The target is a pentatricopeptide repeat-containing protein from the rosids, a large group of flowering plants, and the chain used here may be only one domain of it. Such proteins are built from repeated pairs of helices, and many bind RNA.

Target sequence: MKSGLKVFDEIPKWNVVAWTSLIAGYVNNDCASEAIRVFKDMESLNVEPNEITLVNVHVACARSRDLGTGKLVHSRVHQLGYDPFVSNCNPNLVLATAIFNVYVKCSNLNTARDLFDKMPKRNLVAWN

The site combines a loop, including E10, P12, K13, W14 and N15, with helical residues running from V17 to L45. It offers three kinds of surface: aromatic and greasy patches (W14, W19, L22, L45), a polar ring at Y26, and acidic side chains at E34 and D41, with R37 close by.

The binder is a nanobody, numbered sequentially along the chain shown.

Starting nanobody: QVQLQESGGGLVQPGGSLRLSCAASGSTSGIYAMGWYRQAPGKQRELVAAIARDGIPFYADSVKGRFTISRDNAKNTVYLQMNSLKPEDTAVYYCTAYDRAARKVYWGQGTQVTVSS

In silico complex, binder last:
């Protein structure tokens, strides 16, 4: 027997770091729609996103002005326990800003105003 | 089905170089991304590098600046140029591919890379 190491009986998945890196790469190359598609691939393979994943996907939704996907991903943030607009002791301001920007860029100003009022450690944002 | 065949592994001294190749065959039209994972004895399989069809690459922090991934879409082949090799790079290196249409990840059989004096 000269076969390689048989440590697993199952085929390994690509991990969250790999998927998030592809998503971030597409965001950084102005390919917002493809970043969203890669995120959907990631979830269809049951790889749970992390906060960095969710920041990048929200950036992509804002740039593509995709409110529908933006709302779904915002709901996903809540489902995963990352929602920076509800009570928690260590809110992620980068994620909060990325979510807020979806609603601003998509002209959902009622939601944007509500989120601004709930912004953790409110930063000075040029909002009128 | 997709079959992945690795080549280019071997024994090399610290500081040396190797180039890995992985050719995909079979129903390859749905392949979206290809890459390399490695597994050292007693460790979990870890991502080394990946590259999407449009040429956007990713590297693990431990190999950035030393390894370069590239892709020839016409040949359905991915390459990993490994420079400045260290003993901790010793592992079985597995080619991997993500087929978007099939929603499936494929793996090669692996090729051994050993960095030792």
């Amino acid at each position: 027997m000269k076969s390689g190491l048989k440590v697993f009986d199952e085929i390994p998945k690509w991990n969250v770091v790999a998927w998030t890196s592809l998503i971030a790469g597409y965001v950084n190359n102005d390919c917002a729609s493809e970043a969203i598609r890669v995120f959907k691939d990631m979830e269809s393979l049951n790889v749970e996103p992390n906060e960095i994943t969710l920041v990048n996907v929200h950036v992509a939704c804002a740039r593509s002005r995709d409110l529908g996907t933006g709302k779904l991903v915002h709901s996903r943030v809540h489902q995963l326990g990352y929602d920076p607009f509800v009570s928690n002791c260590n809110p992620n301001l980068v994620l909060a800003t990325a979510i807020f920007n979806v609603y601003v860029k998509c002209s959902n100003l009622n939601t944007a105003r509500d989120l601004f009022d709930k912004m953790p450690k409110r930063n000075l944002v040029a909002w009128n | 089905q997709v079959q992945l065949q690795e080549s280019g592994g071997g024994l090399v001294q610290p500081g040396g170089s190797l180039r890995l190749s992985c050719a995909a065959s079979g129903s390859t039209s749905g392949i979206y991304a290809m890459g390399w994972y490695r597994q050292a004895p007693g460790k979990q399989r870890e991502l080394v590098a990946a590259i999407a069809r449009d040429g956007i690459p990713f590297y693990a922090d431990s190999v950035k600046g030393r390894f370069t991934i590239s892709r020839d879409n016409a040949k359905n082949t991915v390459y990993l140029q490994m420079n400045s090799l260290k003993p901790e790079d010793t592992a079985v290196y597995y080619c991997t591919a993500y087929d978007r249409a099939a929603r499936k990840v494929y793996w090669g059989q692996g090729t051994q890379v050993t960095v030792s004096s």

In its modelled complex, Y98 and R100 of CDR3 reach D41, T96 meets W14, and Y32 and D54 meet Y26. Everything here is computed: both the structures and the verdicts on binding come from predicted complexes, not from experiments, so whether any of these nanobodies truly binds is unknown. Each mutant is compared with the template, the best design so far.

## Mutant 1: positions 96, 97, 100 and 103

The changes are T to A at position 96, A to V at 97, R to K at 100 and R to E at 103. In the template, T96 hydrogen-bonds to the target's W14 and lies against it, while A97 only grazes that ring. R100 forms salt bridges with E34 and D41, and R103 skims S44 and L45.

This mutant is predicted to destabilize the complex strongly, so the template stays. The model gives no trustworthy placement, so there are no new contacts to read. One plausible factor is that alanine cannot make the side-chain hydrogen bond available to threonine, but the four changes cannot be separated.

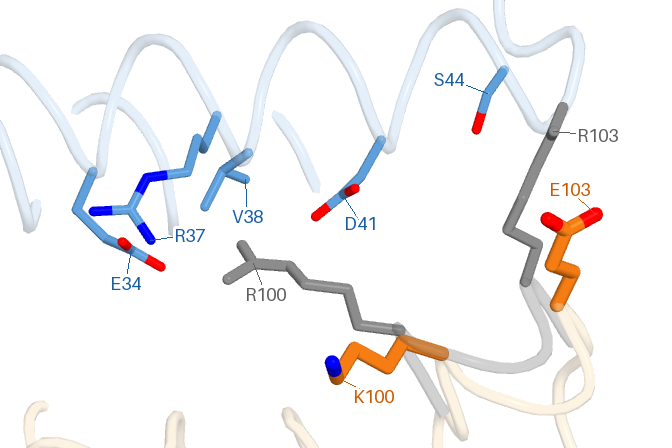
R100K and R103E laid onto the template's pose, with old side chains in gray, new ones in orange and target residues E34, R37, V38, D41 and S44 in blue. Throughout, dashed lines are the polar contacts of just the one model drawn; a bond that most other predictions lack is treated as absent in the text.

## Mutant 2: positions 32, 56, 58 and 105

Here Y becomes F at position 32, I becomes Y at 56, F becomes E at 58 and V becomes I at 105. Y32 hydrogen-bonds to Y26 and E34 and also touches V38. I56 rests on Y26 and N29, F58 on S21, and V105 on W14.

Predicted stability is essentially unchanged, and the template is kept. F32 loses the hydrogen bonds but keeps its neighbors, Y56 merely brushes G25 and N29, E58 still meets S21, and I105 adds L45. The larger I105 may offset losses elsewhere.

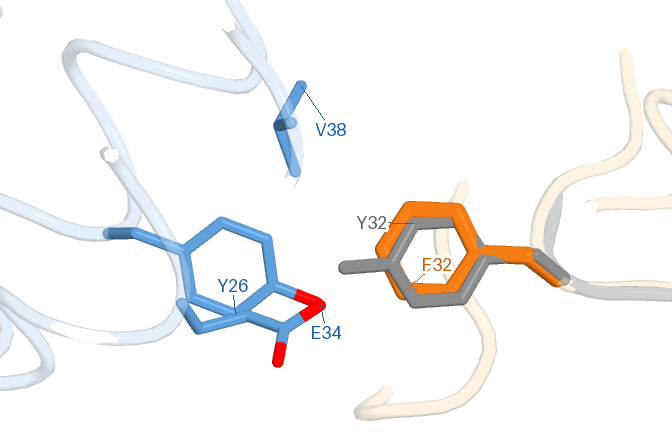
Y32F beside target residues Y26, E34 and V38.

## Mutant 3: positions 52 and 57

Two CDR2 changes come together: A to T at position 52 and P to T at 57. A52 lightly touches L22 and Y26, and P57 has no lasting contact with the target.

The pair is predicted to stabilize the complex, and both changes enter the template. T52 now hydrogen-bonds to Y26 and rests against it, whereas T57 still contacts nothing. The likelier contributor is T52, whose hydroxyl offers Y26 a polar partner that alanine lacks.

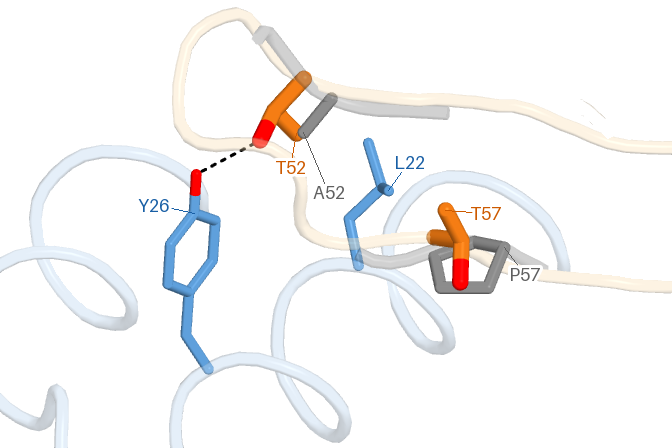
A52T and P57T beside target residues L22 and Y26.

## Mutant 4: positions 96 and 105

T to V at position 96 is combined with V to I at 105. Both template residues sit against W14, and T96 also hydrogen-bonds to it.

The complex is predicted to be strongly destabilized, and the template stands. V96 and I105 now only skim W14, Y98 loses its hydrogen bond to D41, and W107 comes away from W14. Valine is close to threonine in size but lacks the hydroxyl, so losing that polar group may be part of the problem.

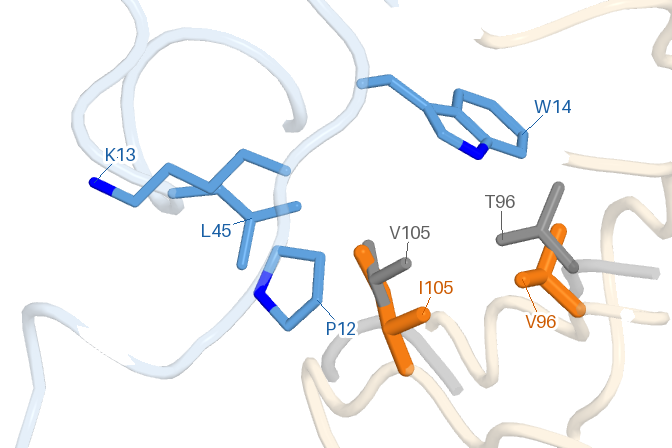
T96V and V105I beside target residues P12, K13, W14 and L45.

## Mutant 5: positions 98 and 100

The changes are Y to W at position 98 and R to Y at 100. Y98 nestles among W14, W19, D41 and L45 and hydrogen-bonds to D41. R100 pairs with E34 and D41.

A strong destabilization is predicted, with no dependable pose, so nothing is carried forward. Tyrosine has no positive charge to set against the two acids, which probably hurts, though the bulkier W98 may contribute too.

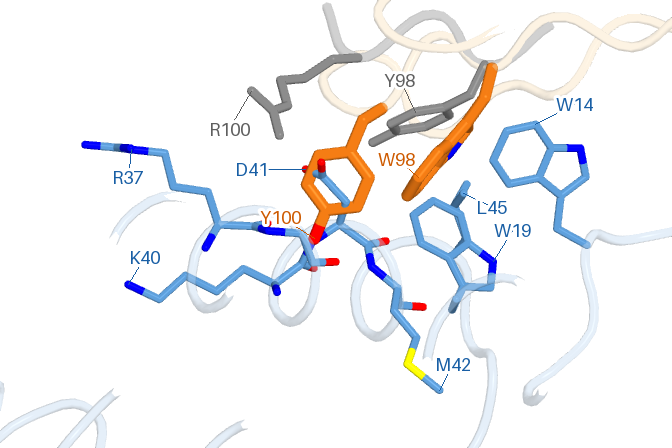
Y98W and R100Y laid onto the template's pose, beside target residues W14, W19, R37, V38, K40, D41, M42 and L45.

## Mutant 6: positions 58 and 98

F becomes Y at position 58, and Y becomes F at 98. F58 touches only S21, while Y98 sits in the aromatic cluster and hydrogen-bonds to D41.

This mutant is predicted to stabilize the complex, and both changes join the template. Y58 reaches V17, A18 and S21. F98 gives up the hydrogen bond but keeps all four neighbors, L47 and A50 now meet W14, and T52 gains L22. W107 loses a hydrogen bond to the backbone of P12. The wider contact around Y58 may outweigh the lost polar links.

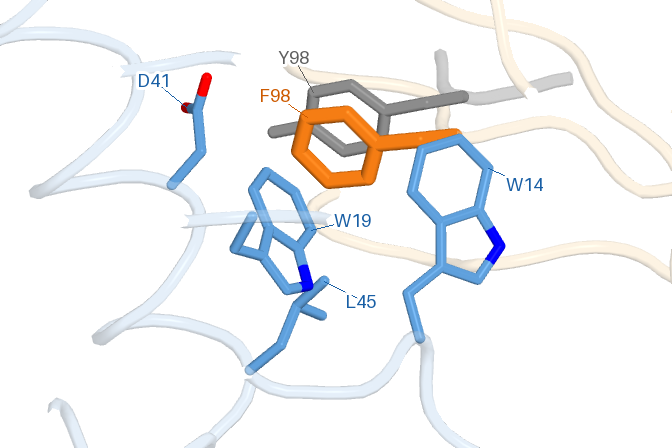
Y98F beside target residues W14, W19, D41 and L45.

## Mutant 7: positions 56, 58, 98 and 103

This mutant carries I to Y at position 56, Y to E at 58, F to N at 98 and R to T at 103. I56 lies on L22, G25 and Y26, Y58 on V17, A18 and S21, and F98 among W14, W19, D41 and L45. R103 lightly touches S44 and L45.

It is predicted to destabilize the complex strongly, without a reliable pose, and the template remains. Placing a small polar asparagine where an aromatic ring met W14 and W19 is a reasonable suspect, but not an isolated one.

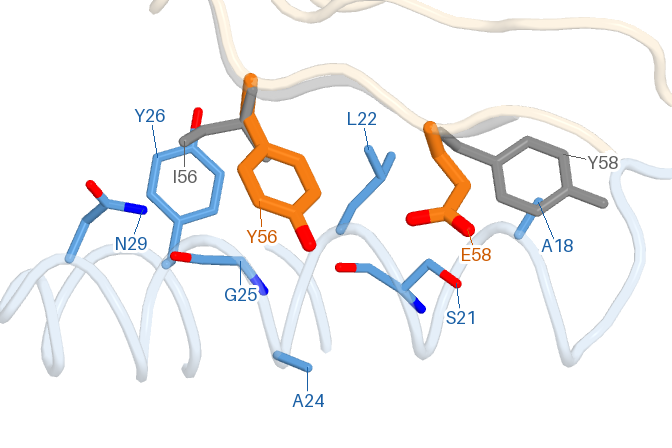
I56Y and Y58E laid onto the template's pose, beside target residues A18, S21, L22, A24, G25, Y26 and N29.

## Mutant 8: positions 54, 56, 58 and 103

D to F at position 54 joins I to V at 56, Y to I at 58 and R to P at 103. D54 hydrogen-bonds to Y26, although its charge sits near the like-charged E34. I56, Y58 and R103 have the contacts described for the previous mutant.

Again the prediction is strong destabilization with no usable pose, and the template is unchanged. Phenylalanine cannot replace aspartate's side-chain hydrogen bond to Y26, which may matter more than relief from E34.

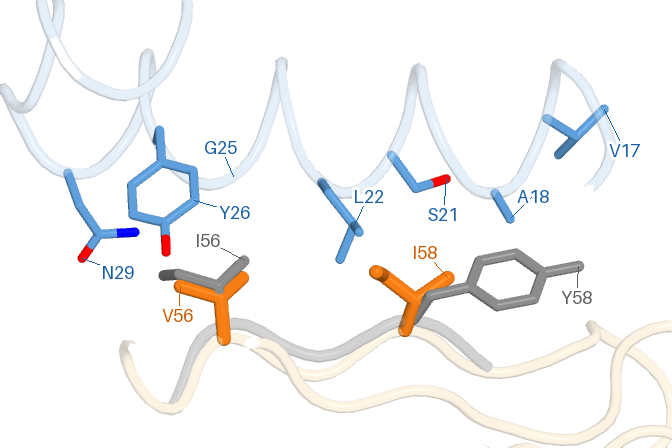
I56V and Y58I laid onto the template's pose, beside target residues V17, A18, S21, L22, G25, Y26 and N29.

## Mutant 9: positions 52, 58, 98 and 100

The four changes are T to V at position 52, Y to I at 58, F to A at 98 and R to Y at 100. They replace the T52 hydrogen bond to Y26, the Y58 contacts with V17, A18 and S21, the F98 aromatic contacts and the R100 salt bridges.

The complex is predicted to be strongly destabilized, its pose is unresolved, and the template holds. Alanine at 98 leaves little side chain to meet W14 and W19, one likely loss among several.

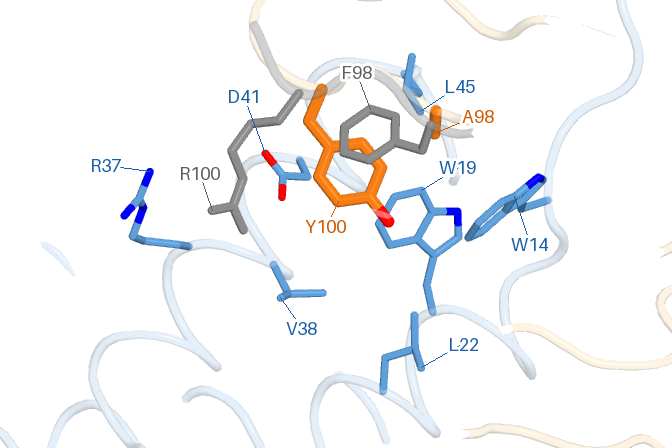
F98A and R100Y laid onto the template's pose, beside target residues W14, W19, L22, R37, V38, D41 and L45.

## Mutant 10: positions 100 and 103

R becomes K at position 100 and N at 103. R100 bridges E34 and D41, with R37 uncomfortably near, while R103 only skims S44 and L45.

Strong destabilization is predicted, the pose is uncertain, and neither change is kept. Since lysine preserves the positive charge, charge alone may not be enough at position 100. Arginine's broader charged group is better suited to engaging two acids, though R103N could also contribute.

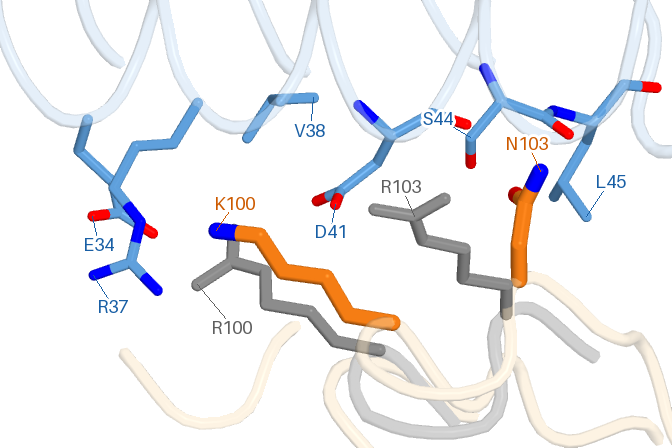
R100K and R103N laid onto the template's pose, beside target residues E34, R37, V38, D41, S44 and L45.

## Mutant 11: positions 52, 56, 58 and 103

This time T becomes F at position 52, I becomes W at 56, Y becomes L at 58 and R becomes Y at 103. T52 touches L22 and hydrogen-bonds to Y26. I56 and Y58 cover the neighboring helix, and R103 stays at the edge.

The mutant is predicted to destabilize the complex strongly, with no clear pose, leaving the template as it was. Large rings at 52 and 56 may simply be too bulky for places held by compact side chains.

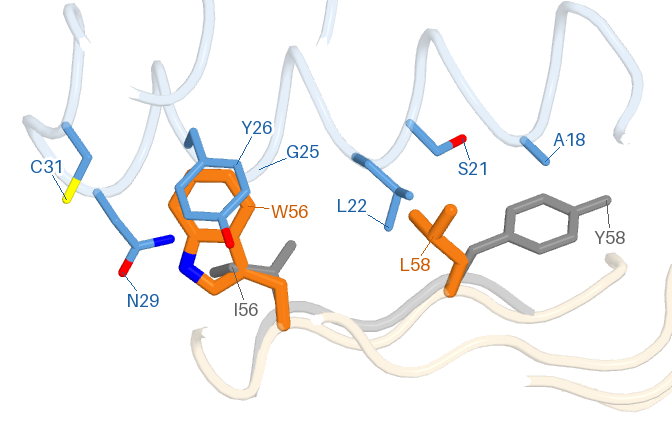
I56W and Y58L laid onto the template's pose, beside target residues A18, S21, L22, G25, Y26, N29 and C31.

## Mutant 12: positions 30, 32, 33 and 105

The changes are G to S at position 30, Y to H at 32, A to I at 33 and V to I at 105. G30 has no lasting contact. Y32 hydrogen-bonds to Y26 and E34 and touches V38, while A33 and V105 rest on W14.

Together they are predicted to stabilize the complex, and all four enter the template. H32 keeps only the hydrogen bond to Y26. I33 spans W14, W19 and L22, I105 adds L45, and Y37 gains contact with W14, while A50 and W107 lose theirs. S30 still touches nothing. Greater greasy contact from the larger I33 and I105 is a likely reason.

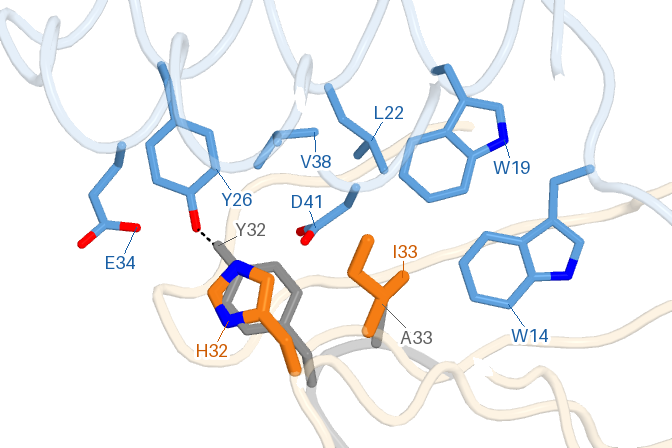
Y32H and A33I beside target residues W14, W19, L22, Y26, E34, V38 and D41.

## Mutant 13: positions 57 and 105

T to S at position 57 accompanies I to T at 105. T57 grazes L22, and I105 lies on W14 and L45.

Predicted stability hardly moves, so the template is retained. S57 grazes S21 and L22, and T105 keeps L45 but leaves W14. This part of the interface may tolerate a modest loss of greasy contact.

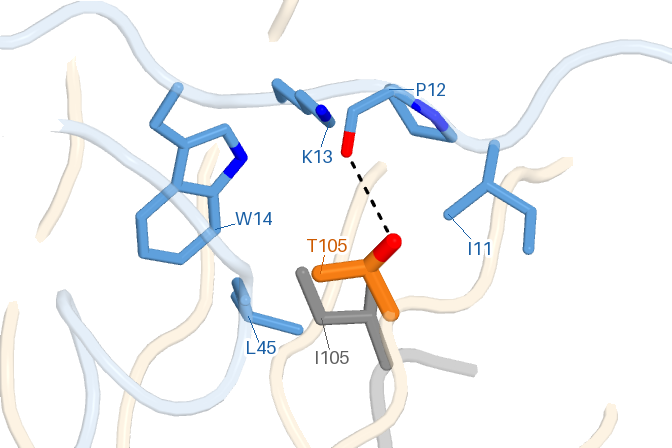
I105T beside target residues I11, P12, K13, W14 and L45.

## Mutant 14: positions 33 and 58

I becomes L at position 33, and Y becomes I at 58. I33 touches W14, W19 and L22, while Y58 covers V17, A18, S21 and L22.

The pair is predicted to destabilize the complex strongly, and the template stays. L33 loses W19, and I58 loses V17 and A18. Y37 drops its hydrogen bond to the backbone of K13, L47 leaves W14, and T52 leaves L22. W107 regains W14 and the P12 backbone, evidently without compensating. Isoleucine's smaller side chain probably cannot cover what tyrosine does at 58.

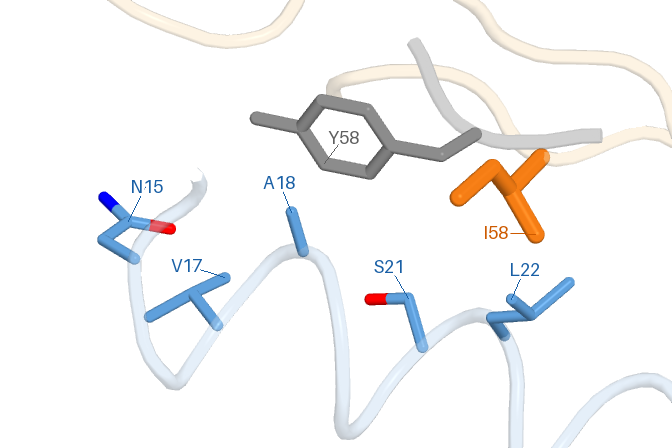
Y58I beside target residues N15, V17, A18, S21 and L22.

## Mutant 15: positions 52, 54, 58 and 105

The set is T to D at position 52, D to Y at 54, Y to H at 58 and I to L at 105. T52 and D54 both hydrogen-bond to Y26, Y58 spans V17 to L22, and I105 meets W14 and L45.

A strong destabilization is predicted, and no change is kept. D52 retains its bond to Y26 but now sits near E34, Y54 touches nothing, and H58 reaches only L22. L105 adds K13 and W107 gains W14, yet H32 loses Y26 and I33 loses W19 and L22. Repulsion between D52 and E34 may contribute.

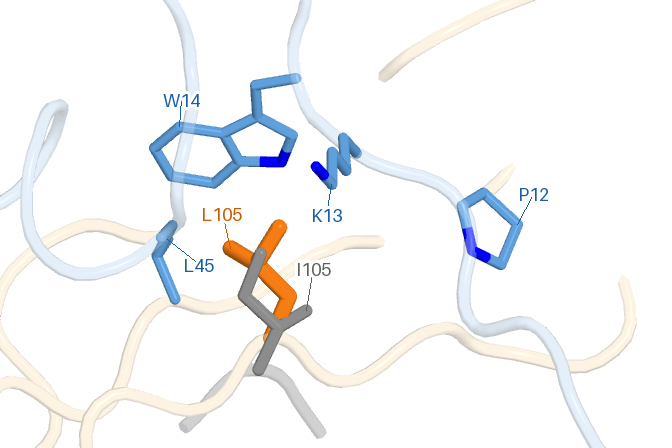
I105L beside target residues P12, K13, W14 and L45.

## Mutant 16: positions 33, 52, 58 and 105

I to V at position 33 comes with T to I at 52, Y to L at 58 and I to V at 105. The template residues make the contacts already described: I33 with W14, W19 and L22, T52 with L22 and Y26, Y58 across the helix, and I105 with W14 and L45.

The complex is predicted to be strongly destabilized, and the template is unchanged. The whole pose shifts. V33 loses W19, I52 loses its hydrogen bond, L58 keeps only S21 and L22, and V105 merely skims the loop and L45. Y37, L47 and D54 also lose contacts. Smaller side chains at 33, 58 and 105 may leave the surface poorly covered.

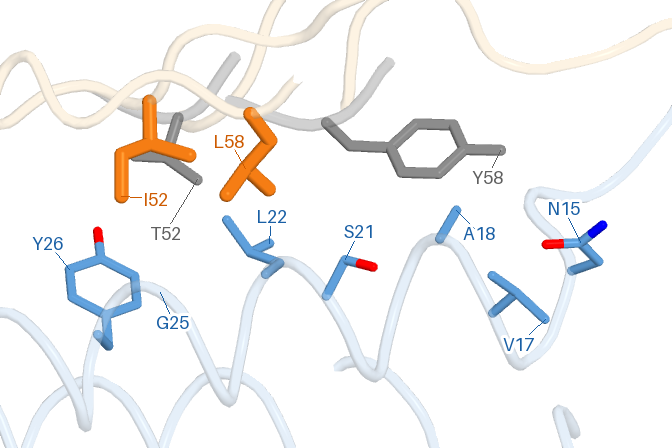
T52I and Y58L beside target residues N15, V17, A18, S21, L22, G25 and Y26.

## Mutant 17: positions 56 and 96

I becomes N at position 56, and T becomes Y at 96. I56 rests on L22, G25, Y26 and N29, and T96 hydrogen-bonds to W14.

This mutant, too, is predicted to destabilize the complex strongly, so the template remains. N56 gains a hydrogen bond to the backbone of L22 but loses G25 and N29. Y96 has no lasting contact, H32 loses Y26, I33 loses L22 and Y37 loses W14. Tyrosine may be too large for the place threonine occupies.

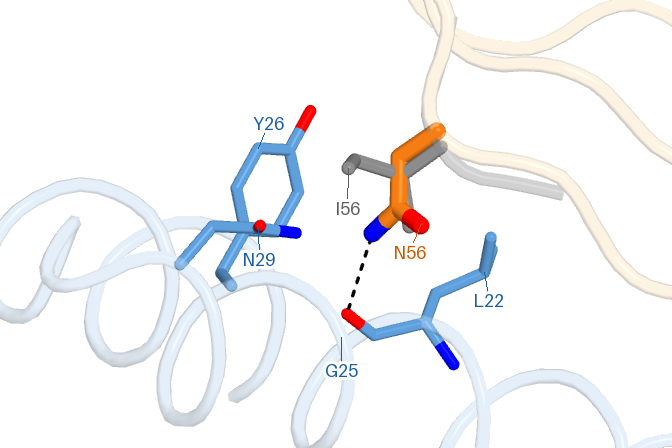
I56N beside target residues L22, G25, Y26 and N29.

## Mutant 18: positions 104 and 105

K changes to Q at position 104 and I to M at 105. K104 only brushes L45, while I105 lies on W14 and L45.

Predicted stability is about the same, and the template is kept. Q104 touches nothing. M105 keeps both neighbors and adds I11, as does W107, but T96 loses its hydrogen bond to W14. Methionine is also greasy, which may explain why it is tolerated.

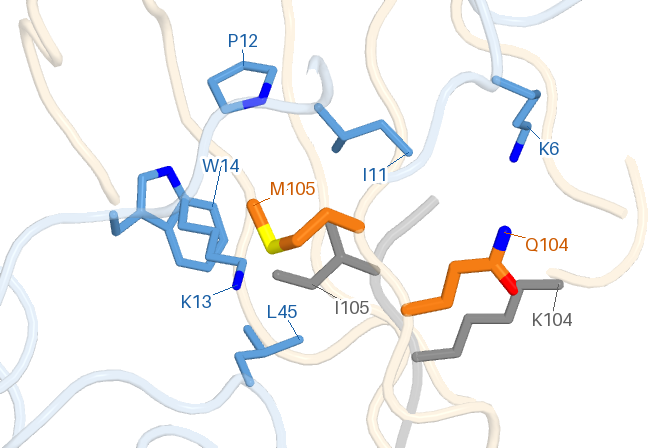
K104Q and I105M beside target residues K6, I11, P12, K13, W14 and L45.

## What this target wants from a binder

The best design overall is the template set by mutant 12, which unites the changes of mutants 3, 6 and 12. It is predicted to form a far more stable complex than the starting nanobody.

Best design: QVQLQESGGGLVQPGGSLRLSCAASGSTSSIHIMGWYRQAPGKQRELVAAITRDGITYYADSVKGRFTISRDNAKNTVYLQMNSLKPEDTAVYYCTAFDRAARKIYWGQGTQVTVSS

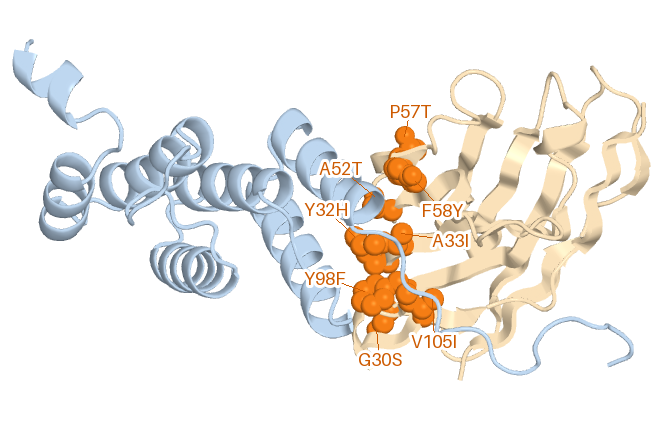
The whole complex, with the target in pale blue, the binder in pale orange and the side chains that differ from the start as orange spheres.

Every mutant combined at least two changes, so these lessons are leanings, not proofs. Around W14, W19 and L45, the predictions favor a flat aromatic ring at 98 and a branched, greasy isoleucine at 33. Tryptophan, asparagine and alanine at 98 appear only in failing sets, as do leucine and valine at 33.

Facing E34 and D41, they favor arginine at 100. Neither lysine nor tyrosine succeeds there, even though R37 lies close.

Around Y26, they favor a small hydrogen-bonding threonine at 52 and an aspartate at 54, with isoleucine alongside at 56. Bulky or purely greasy replacements at 52 are best avoided, and so is an added acid near E34. Tyrosine at 58 gives the broadest cover of V17, A18, S21 and L22. Glutamate was tolerated there early on, but not in a later combination.

Threonine at 96 looks worth keeping against W14, although its hydrogen bond was lost once without a predicted penalty. Positions 32, 57 and 105 seem more forgiving: 32 accepts tyrosine, phenylalanine or histidine, and 105 accepts several side chains, with isoleucine a sound choice. R103 touches the target only lightly, but every set that replaced it failed, so its own role remains unresolved.